The target is a BLUF domain-containing protein from an unclassified Dokdonia.

Target sequence: MGSNMILGELFKWIRRSPKRFKTVCYISEHTSNLTHPKLSILLKKSQNYNINHSVNGVLISASNRFFQILEGEENEINELFERIQADDRHTNIIKLFNTTIDRPFFSSYNSSFRVGLGSDEINEINKYLSITANHPFEANVVGILNSMALSARLA

Starting minibinder: SSEEVLRAIDEIEEVLKELIRESGGGERENYEGLLEFIREQKENYKNILEFVRRNEDDPDMAENVRSWRAVLAMMAKDYFELLEELRALV

This is the structural model for those sequences.
């Protein structure tokens, strides 16, 4: 075992093996009145909440849309997604996938929750996903991410 | 229909090429960036359409197909709106 896997961390990881991980991915449209400063605050608050609740993934905003991947313990993700669906800061939510998996996309020590609002931040998120995800996302999902990065450059 | 959407994307590309020929400086760079974007969008649209067509008769994929059809509709709305904006410039 490497130096990143201390005995306490390994024991905690083993004890969590019976729990299911769930991954949800969606795209949605902003409602009106989301200014850039308000959007920046929203993304930061979402990041802090998700990190504190052991939720990994990304939240990206470009072209008046949100794109989000959420991964964590199944009950936590179910409750979180219900709150997201009820949130009046976006509408027209389209789930791109919603799966229970034995092997999570985000299980490395450095997995976290990342947010991106501008072209540079979204490009760093693409880099983060390529390094951190344990297996590839569907090609169509990758296509959406690439499109949002380009859209952010043009804004 | 998907055929109408693909024709709209092709027309966006042709209008952008005309605008690029008639512009310079930062305006040209903006149109060139938009042309790159629409070309990627065309490939994304085609890939999603292929996924939907391949899976539309699979009952296990029904929810997934519905979601990606909704994405195709969302993209189509964007392309028709963009085309209208570009037509006003020529």
């Amino acid at each position: 075992m490497g130096s990143n896997m201390i005995l306490g961390e390994l024991f905690k990881w083993i004890r969590r093996s019976p729990k299911r991980f769930k991954t949800v991915c969606y795209i949605s449209e902003h409602t009106s009145n989301l200014t850039h400063p308000k959007l920046s605050i929203l993304l930061k608050k979402s990041q802090n909440y998700n990190i504190n609740h052991s939720v990994n993934g990304v939240l990206i905003s470009a072209s008046n849309r949100f794109f989000q991947i959420l991964e964590g313990e199944e009950n936590e993700i179910n409750e979180l997604f219900e709150r997201i669906q009820a949130d009046d800061r976006h509408t027209n939510i389209i789930k791109l996938f919603n799966t229970t998996i034995d092997r999570p996309f985000f299980s490395s020590y450095n997995s976290s929750f990342r947010v991106g609002l501008g072209s540079d931040e979204i490009n760093e998120i693409n880099k983060y996903l390529s390094i951190t995800a344990n297996h590839p996302f569907e090609a169509n999902v990758v296509g959406i991410l690439n499109s949002m990065a380009l859209s952010a450059r043009l804004a | 229909s998907s055929e109408e959407v693909l024709r709209a994307i092709d027309e966006i590309e042709e209008v952008l090429k005309e605008l690029i020929r008639e512009s310079g400086g930062g305006e040209r760079e903006n149109y060139e960036g938009l042309l790159e974007f629409i070309r990627e969008q065309k490939e994304n649209y085609k890939n999603i359409l292929e996924f939907v067509r391949r899976n539309e008769d699979d009952p296990d994929m029904a929810e997934n197909v519905r979601s990606w059809r909704a994405v195709l509709a969302m993209m189509a709305k964007d392309y028709f709106e963009l085309l209208e904006e570009l037509r006003a410039l020529v």

All structures and binding effects described here are predicted by computer, not measured in a laboratory.

## Mutant 1

Q: In binder helix 2, N44 rests on target G143 and hydrogen-bonds to its backbone. In helix 3, N64 grazes target L96. How does N44D with N64S compare with the incumbent, the best design so far?

A: Predicted binding is weaker, so the starting design stays. The binder shifts, D44 hydrogen-bonds to target N146 instead, and S64 finds no steady partner. Aspartate cannot donate a hydrogen bond as asparagine does, which may matter, but neither edit is isolated.

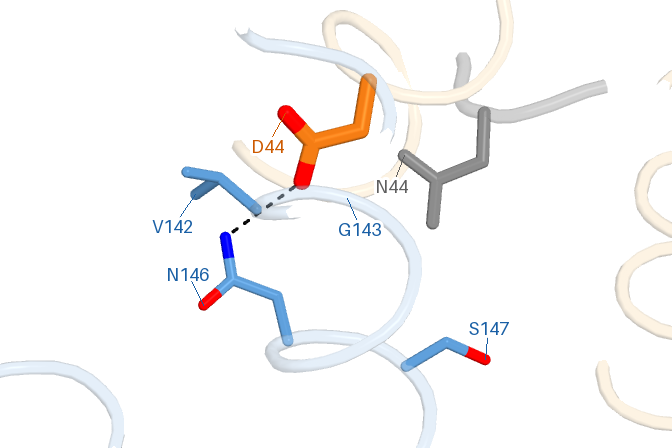
N44D near target G143 and N146, with the old side chain gray, the new one orange and target residues blue. In every panel, a dashed line is a polar contact in that particular model; the discussion ignores those that don't recur across predictions.

## Mutant 2

Q: Binder N47 and F51, in helix 2, both brush target N140. What do N47L and F51M do together?

A: The mutant is far less likely to bind, by the model. It has no reliable placement on the target, so contacts cannot explain the loss.

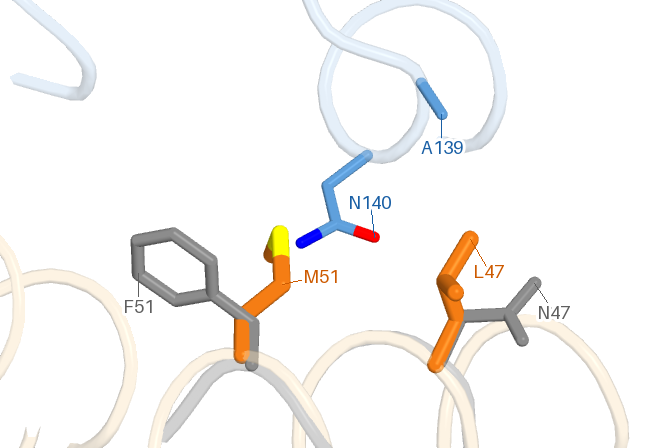
N47L and F51M, overlaid on the earlier pose, near target A139 and N140.

## Mutant 3

Q: Binder G33, in helix 2, only skims target L154. What is the effect of G33E?

A: It is predicted to be harmful. E33 forms a salt bridge with target R153, and binder L34 gains contact with target L154. These gains leave the result unexplained, though exposed salt bridges often add little.

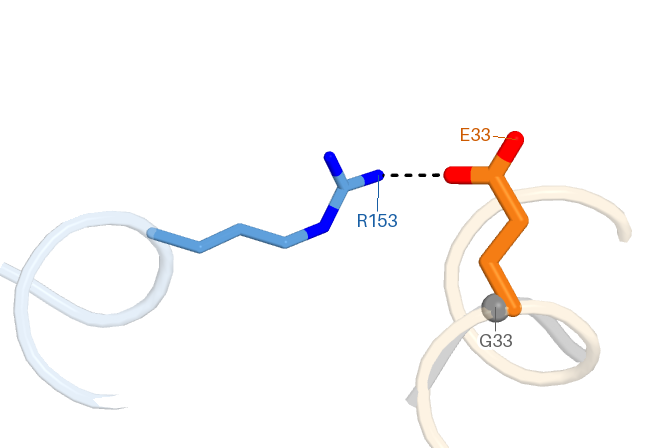
G33E beside target R153, with the old binder overlaid on the new pose.

## Mutant 4

Q: Binder E40 lies against target N146 and L150, I48 against target N140, and S67 hydrogen-bonds to the target's K95 backbone. How do E40H, I48L and S67I fare?

A: Predicted binding is much weaker, and no dependable pose emerges. Branched isoleucine might crowd the target strand near K95, but any of the edits could be responsible.

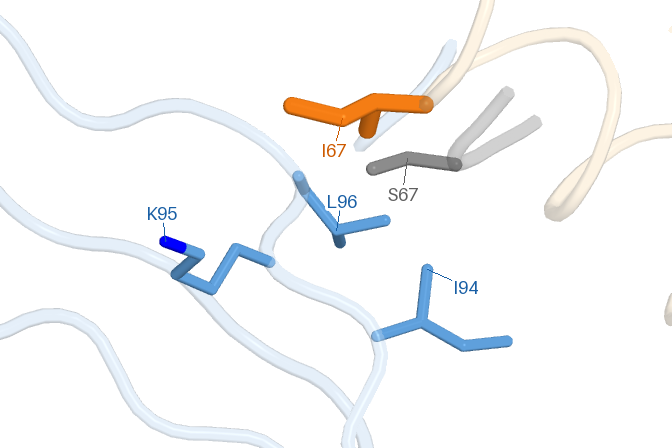
S67I beside target I94, K95 and L96.

## Mutant 5

Q: Binder L82, in helix 3, has no lasting contact with the target. What happens with L82F?

A: The mutant is predicted to bind worse. F82 reaches target L150 and L154, but the pose shifts: binder F37 leaves target S151 and L154, and binder Q41 loses its hydrogen bond to target S147. Here the ring may cost more in displaced contacts than it adds.

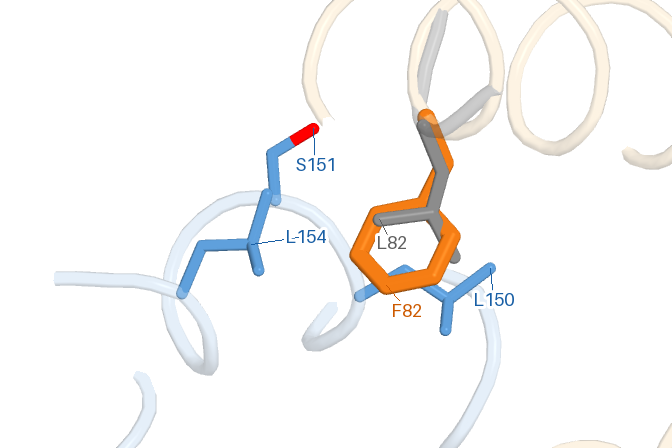
L82F near target L150 and L154, with the old binder overlaid on the new pose.

## Mutant 6

Q: Binder N30, in helix 2, lightly touches target L154. How does N30P compare?

A: The edit is predicted to be neutral and is not kept. P30 is just as marginal a contact, suggesting that this position contributes little.

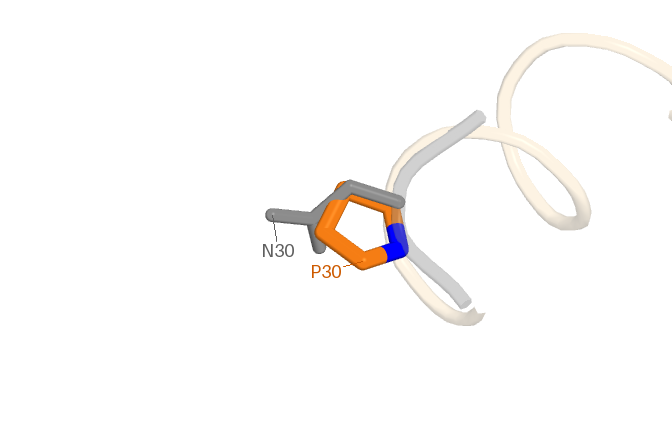
N30P, with no target residue close enough to draw.

## Mutant 7

Q: Binder N44 bonds to the target's G143 backbone, F51 brushes target N140, and A70 sits on target I94. What follows from N44Q, F51R and A70F?

A: The set is predicted to be strongly deleterious, and the model cannot place the binder with confidence. Larger side chains at 44 and 70 could crowd close contacts, and 51 becomes charged, but these effects cannot be separated.

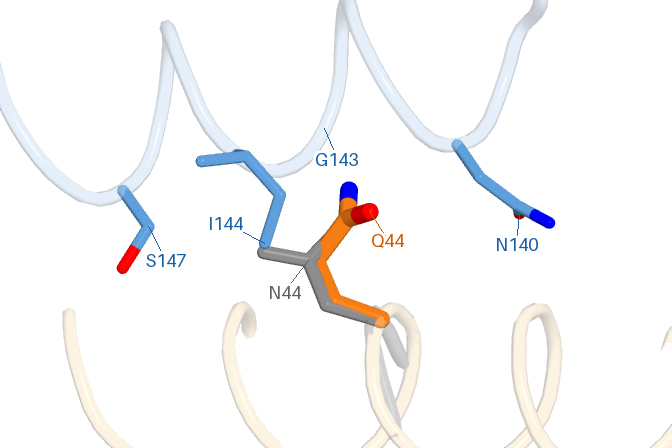
N44Q, overlaid on the earlier pose, near target N140, G143, I144 and S147.

## Mutant 8

Q: Binder W68, in helix 3, nestles against target L96, N140, V141 and I144. What does W68S do?

A: Predicted binding is far weaker, with no trustworthy pose. Small, polar serine probably leaves bare a largely hydrophobic patch that an aromatic ring can cover.

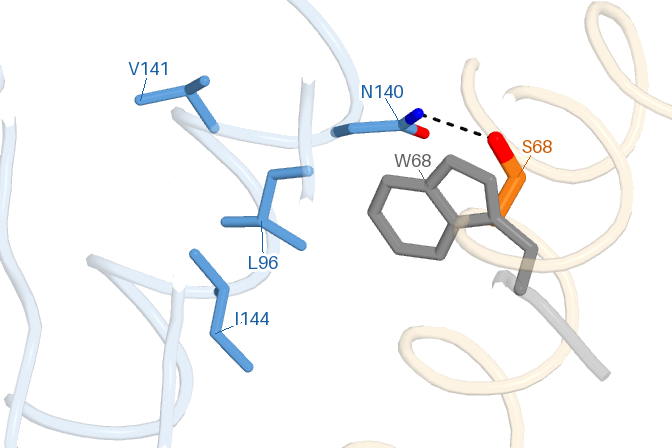
W68S among target L96, N140, V141 and I144.

## Mutant 9

Q: Binder M74, in helix 3, lies on the target's strand residues I27 and R65. How does M74Y fare?

A: It is predicted to be very harmful, and the binder's position becomes uncertain. Flexible methionine may fit a space that a rigid tyrosine ring cannot.

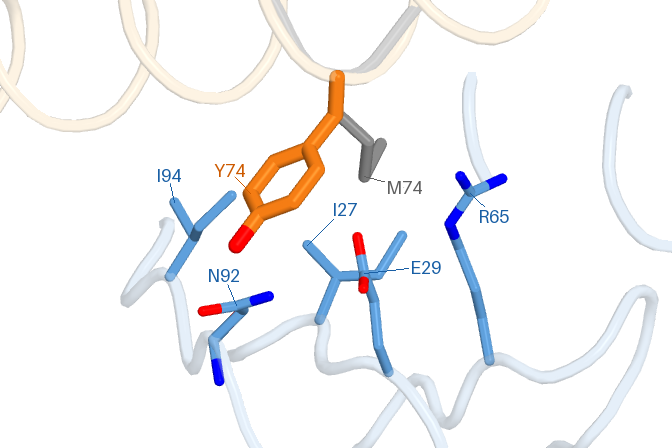
M74Y, overlaid on the earlier pose, near target I27, R65 and I94.

## Mutant 10

Q: Binder D78, in helix 3, forms a salt bridge with target R65. What is the effect of D78Q?

A: The mutant is less likely to bind, by the model. It adopts a different pose, with Q78 against target P136 and F137 and hydrogen-bonded to the P136 backbone. The charge pair probably helps set the binder's orientation.

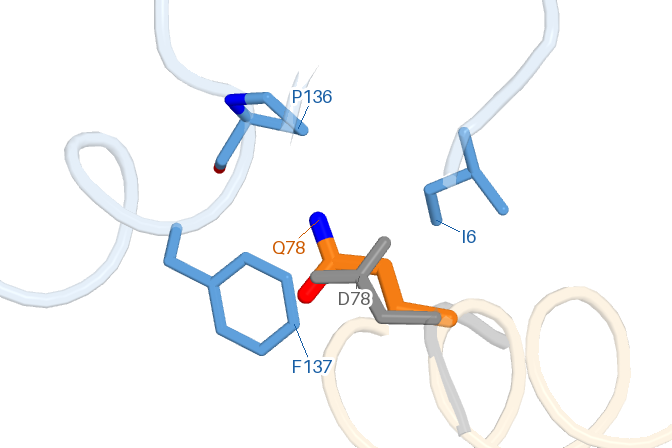
D78Q near target P136 and F137, with the old binder overlaid on the new pose.

## Mutant 11

Q: Binder Q41, in helix 2, hydrogen-bonds to target S147. What happens with Q41F?

A: The mutant is predicted to bind much worse. F41 presses on S147 without the hydrogen bond. A bulky ring may suit this spot poorly, though the contacts hardly explain so large a loss.

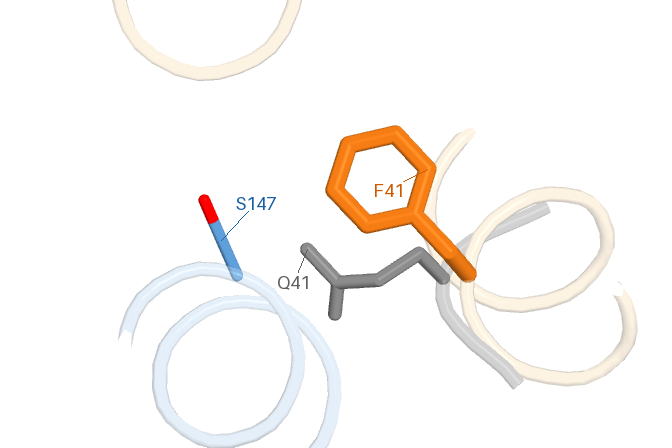
Q41F beside target S147, with the old binder overlaid on the new pose.

## Mutant 12

Q: Binder Q41 bonds to target S147, W68 covers target L96, N140, V141 and I144, and L82 lacks a steady partner. How do Q41L, W68F and L82F fare together?

A: Predicted binding is stronger, and this mutant becomes the incumbent. In a shifted pose, L41 meets target N146 and L150, F68 keeps target L96 and N140, and F82 covers target L150 and L154. Binder L34 and F37 gain target R153, while binder N44 loses its backbone hydrogen bond.

Since L82F alone is predicted to be harmful, context matters. Leucine at 41 may suit the shifted pose better than glutamine, but no single edit can take the credit.

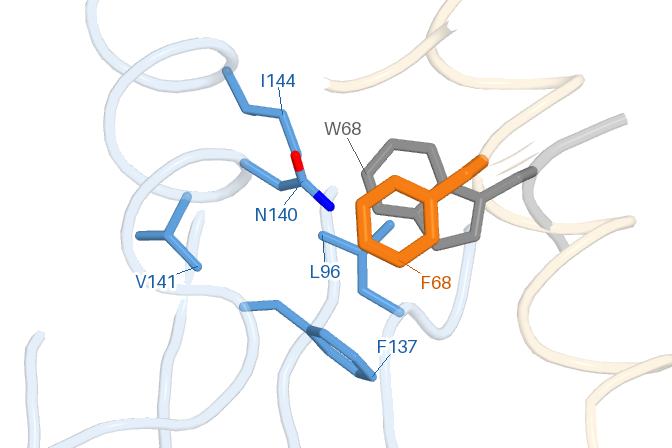
W68F near target L96, F137, N140 and I144.

## Mutant 13

Q: In the new incumbent, binder N47 grazes target A139 and N140. What does N47V do?

A: It is predicted to be beneficial and is carried forward. V47 settles on target A139, and binder F68 gains target I144. A compact nonpolar side chain plausibly suits alanine's methyl group. Leucine here, in mutant 2, came with another edit and so offers no clean comparison.

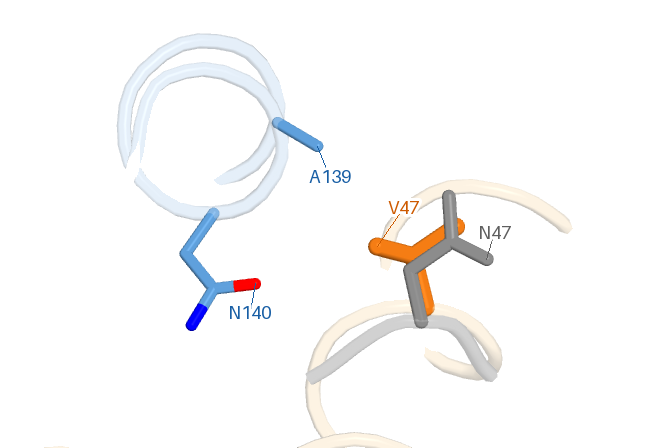
N47V beside target A139 and N140.

## Mutant 14

Q: Binder F51 now rests on target F137 and N140, while S67 touches target L96 and bonds to the target's K95 backbone. What follows from F51W and S67G?

A: The mutant is predicted to bind better and becomes the incumbent. W51 keeps the same partners, G67 only skims the strand, and binder M75 gains target I144. The salt bridge from binder E63 to target K95 disappears. A broader ring may cover F137 more fully, or glycine may ease the fit against the strand; neither is tested alone.

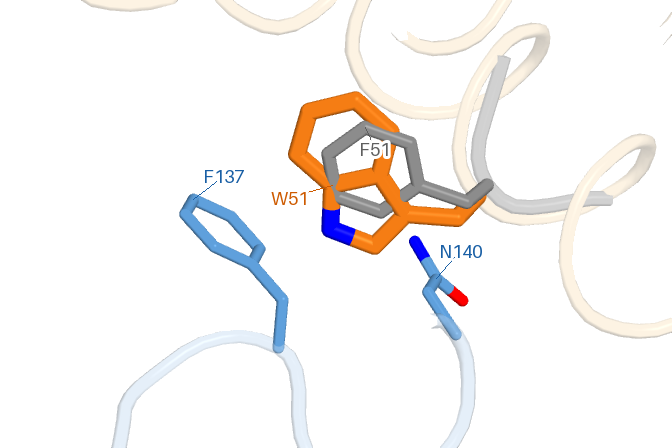
F51W beside target F137 and N140.

## Mutant 15

Q: Binder F82 covers target L150 and L154. How does F82W compare?

A: Predicted binding is weaker, so the incumbent stands. W82 adds target S151, but binder F37, L41 and M75 lose contact with target A149, N146 and S147, respectively. The larger ring probably disturbs the surrounding fit.

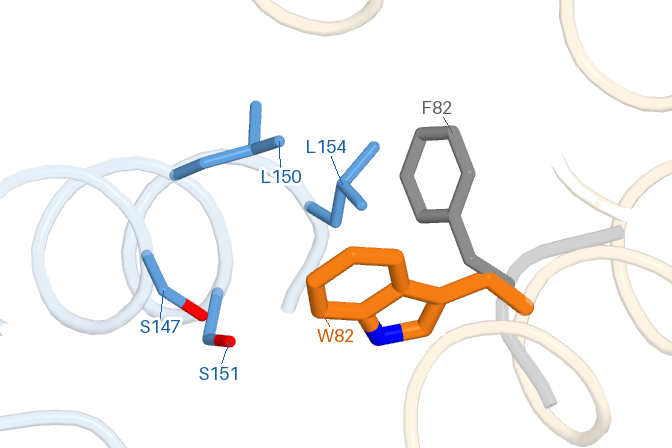
F82W near target S147, L150, S151 and L154.

## What the predictions favor

Mutant 14 is the best design, carrying Q41L, N47V, F51W, S67G, W68F and L82F. Its modelled interface is confident, and it is predicted to bind far better than the start.

Final sequence: SSEEVLRAIDEIEEVLKELIRESGGGERENYEGLLEFIRELKENYKVILEWVRRNEDDPDMAENVRGFRAVLAMMAKDYFEFLEELRALV

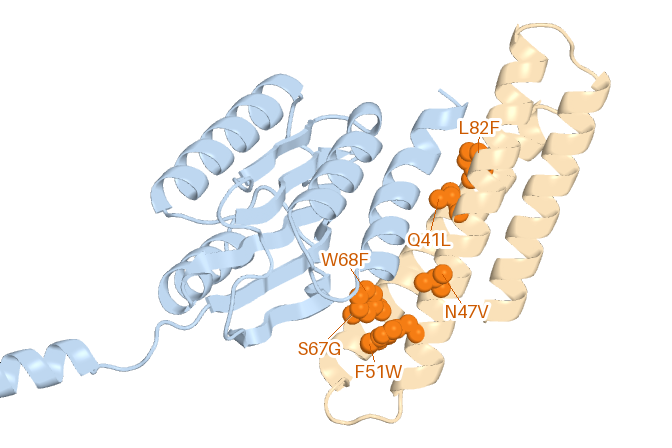
The final complex, with the target pale blue, the binder pale orange and side chains that differ from the start as orange spheres.

The predictions favor nonpolar cover along the target's helical face: binder V47 on target A139, W51 on target F137 and N140, and F37, L41 and F82 around target L150. Binder position 68 calls for an aromatic ring bridging target L96 and I144.

Against the target's strands, they favor flexible methionine at binder 74 and an acidic side chain at 78 to pair with target R65. The best design also keeps small residues at binder 67 and 70, and E40 and N44 hydrogen-bonded to target N146, though these are never tested singly.

The predictions argue against serine at binder 68, tyrosine at 74, phenylalanine at 41, tryptophan at 82, glutamate at 33 and glutamine at 78. Above all, they favor side chains that fit together, since a new contact can come at the expense of its neighbours.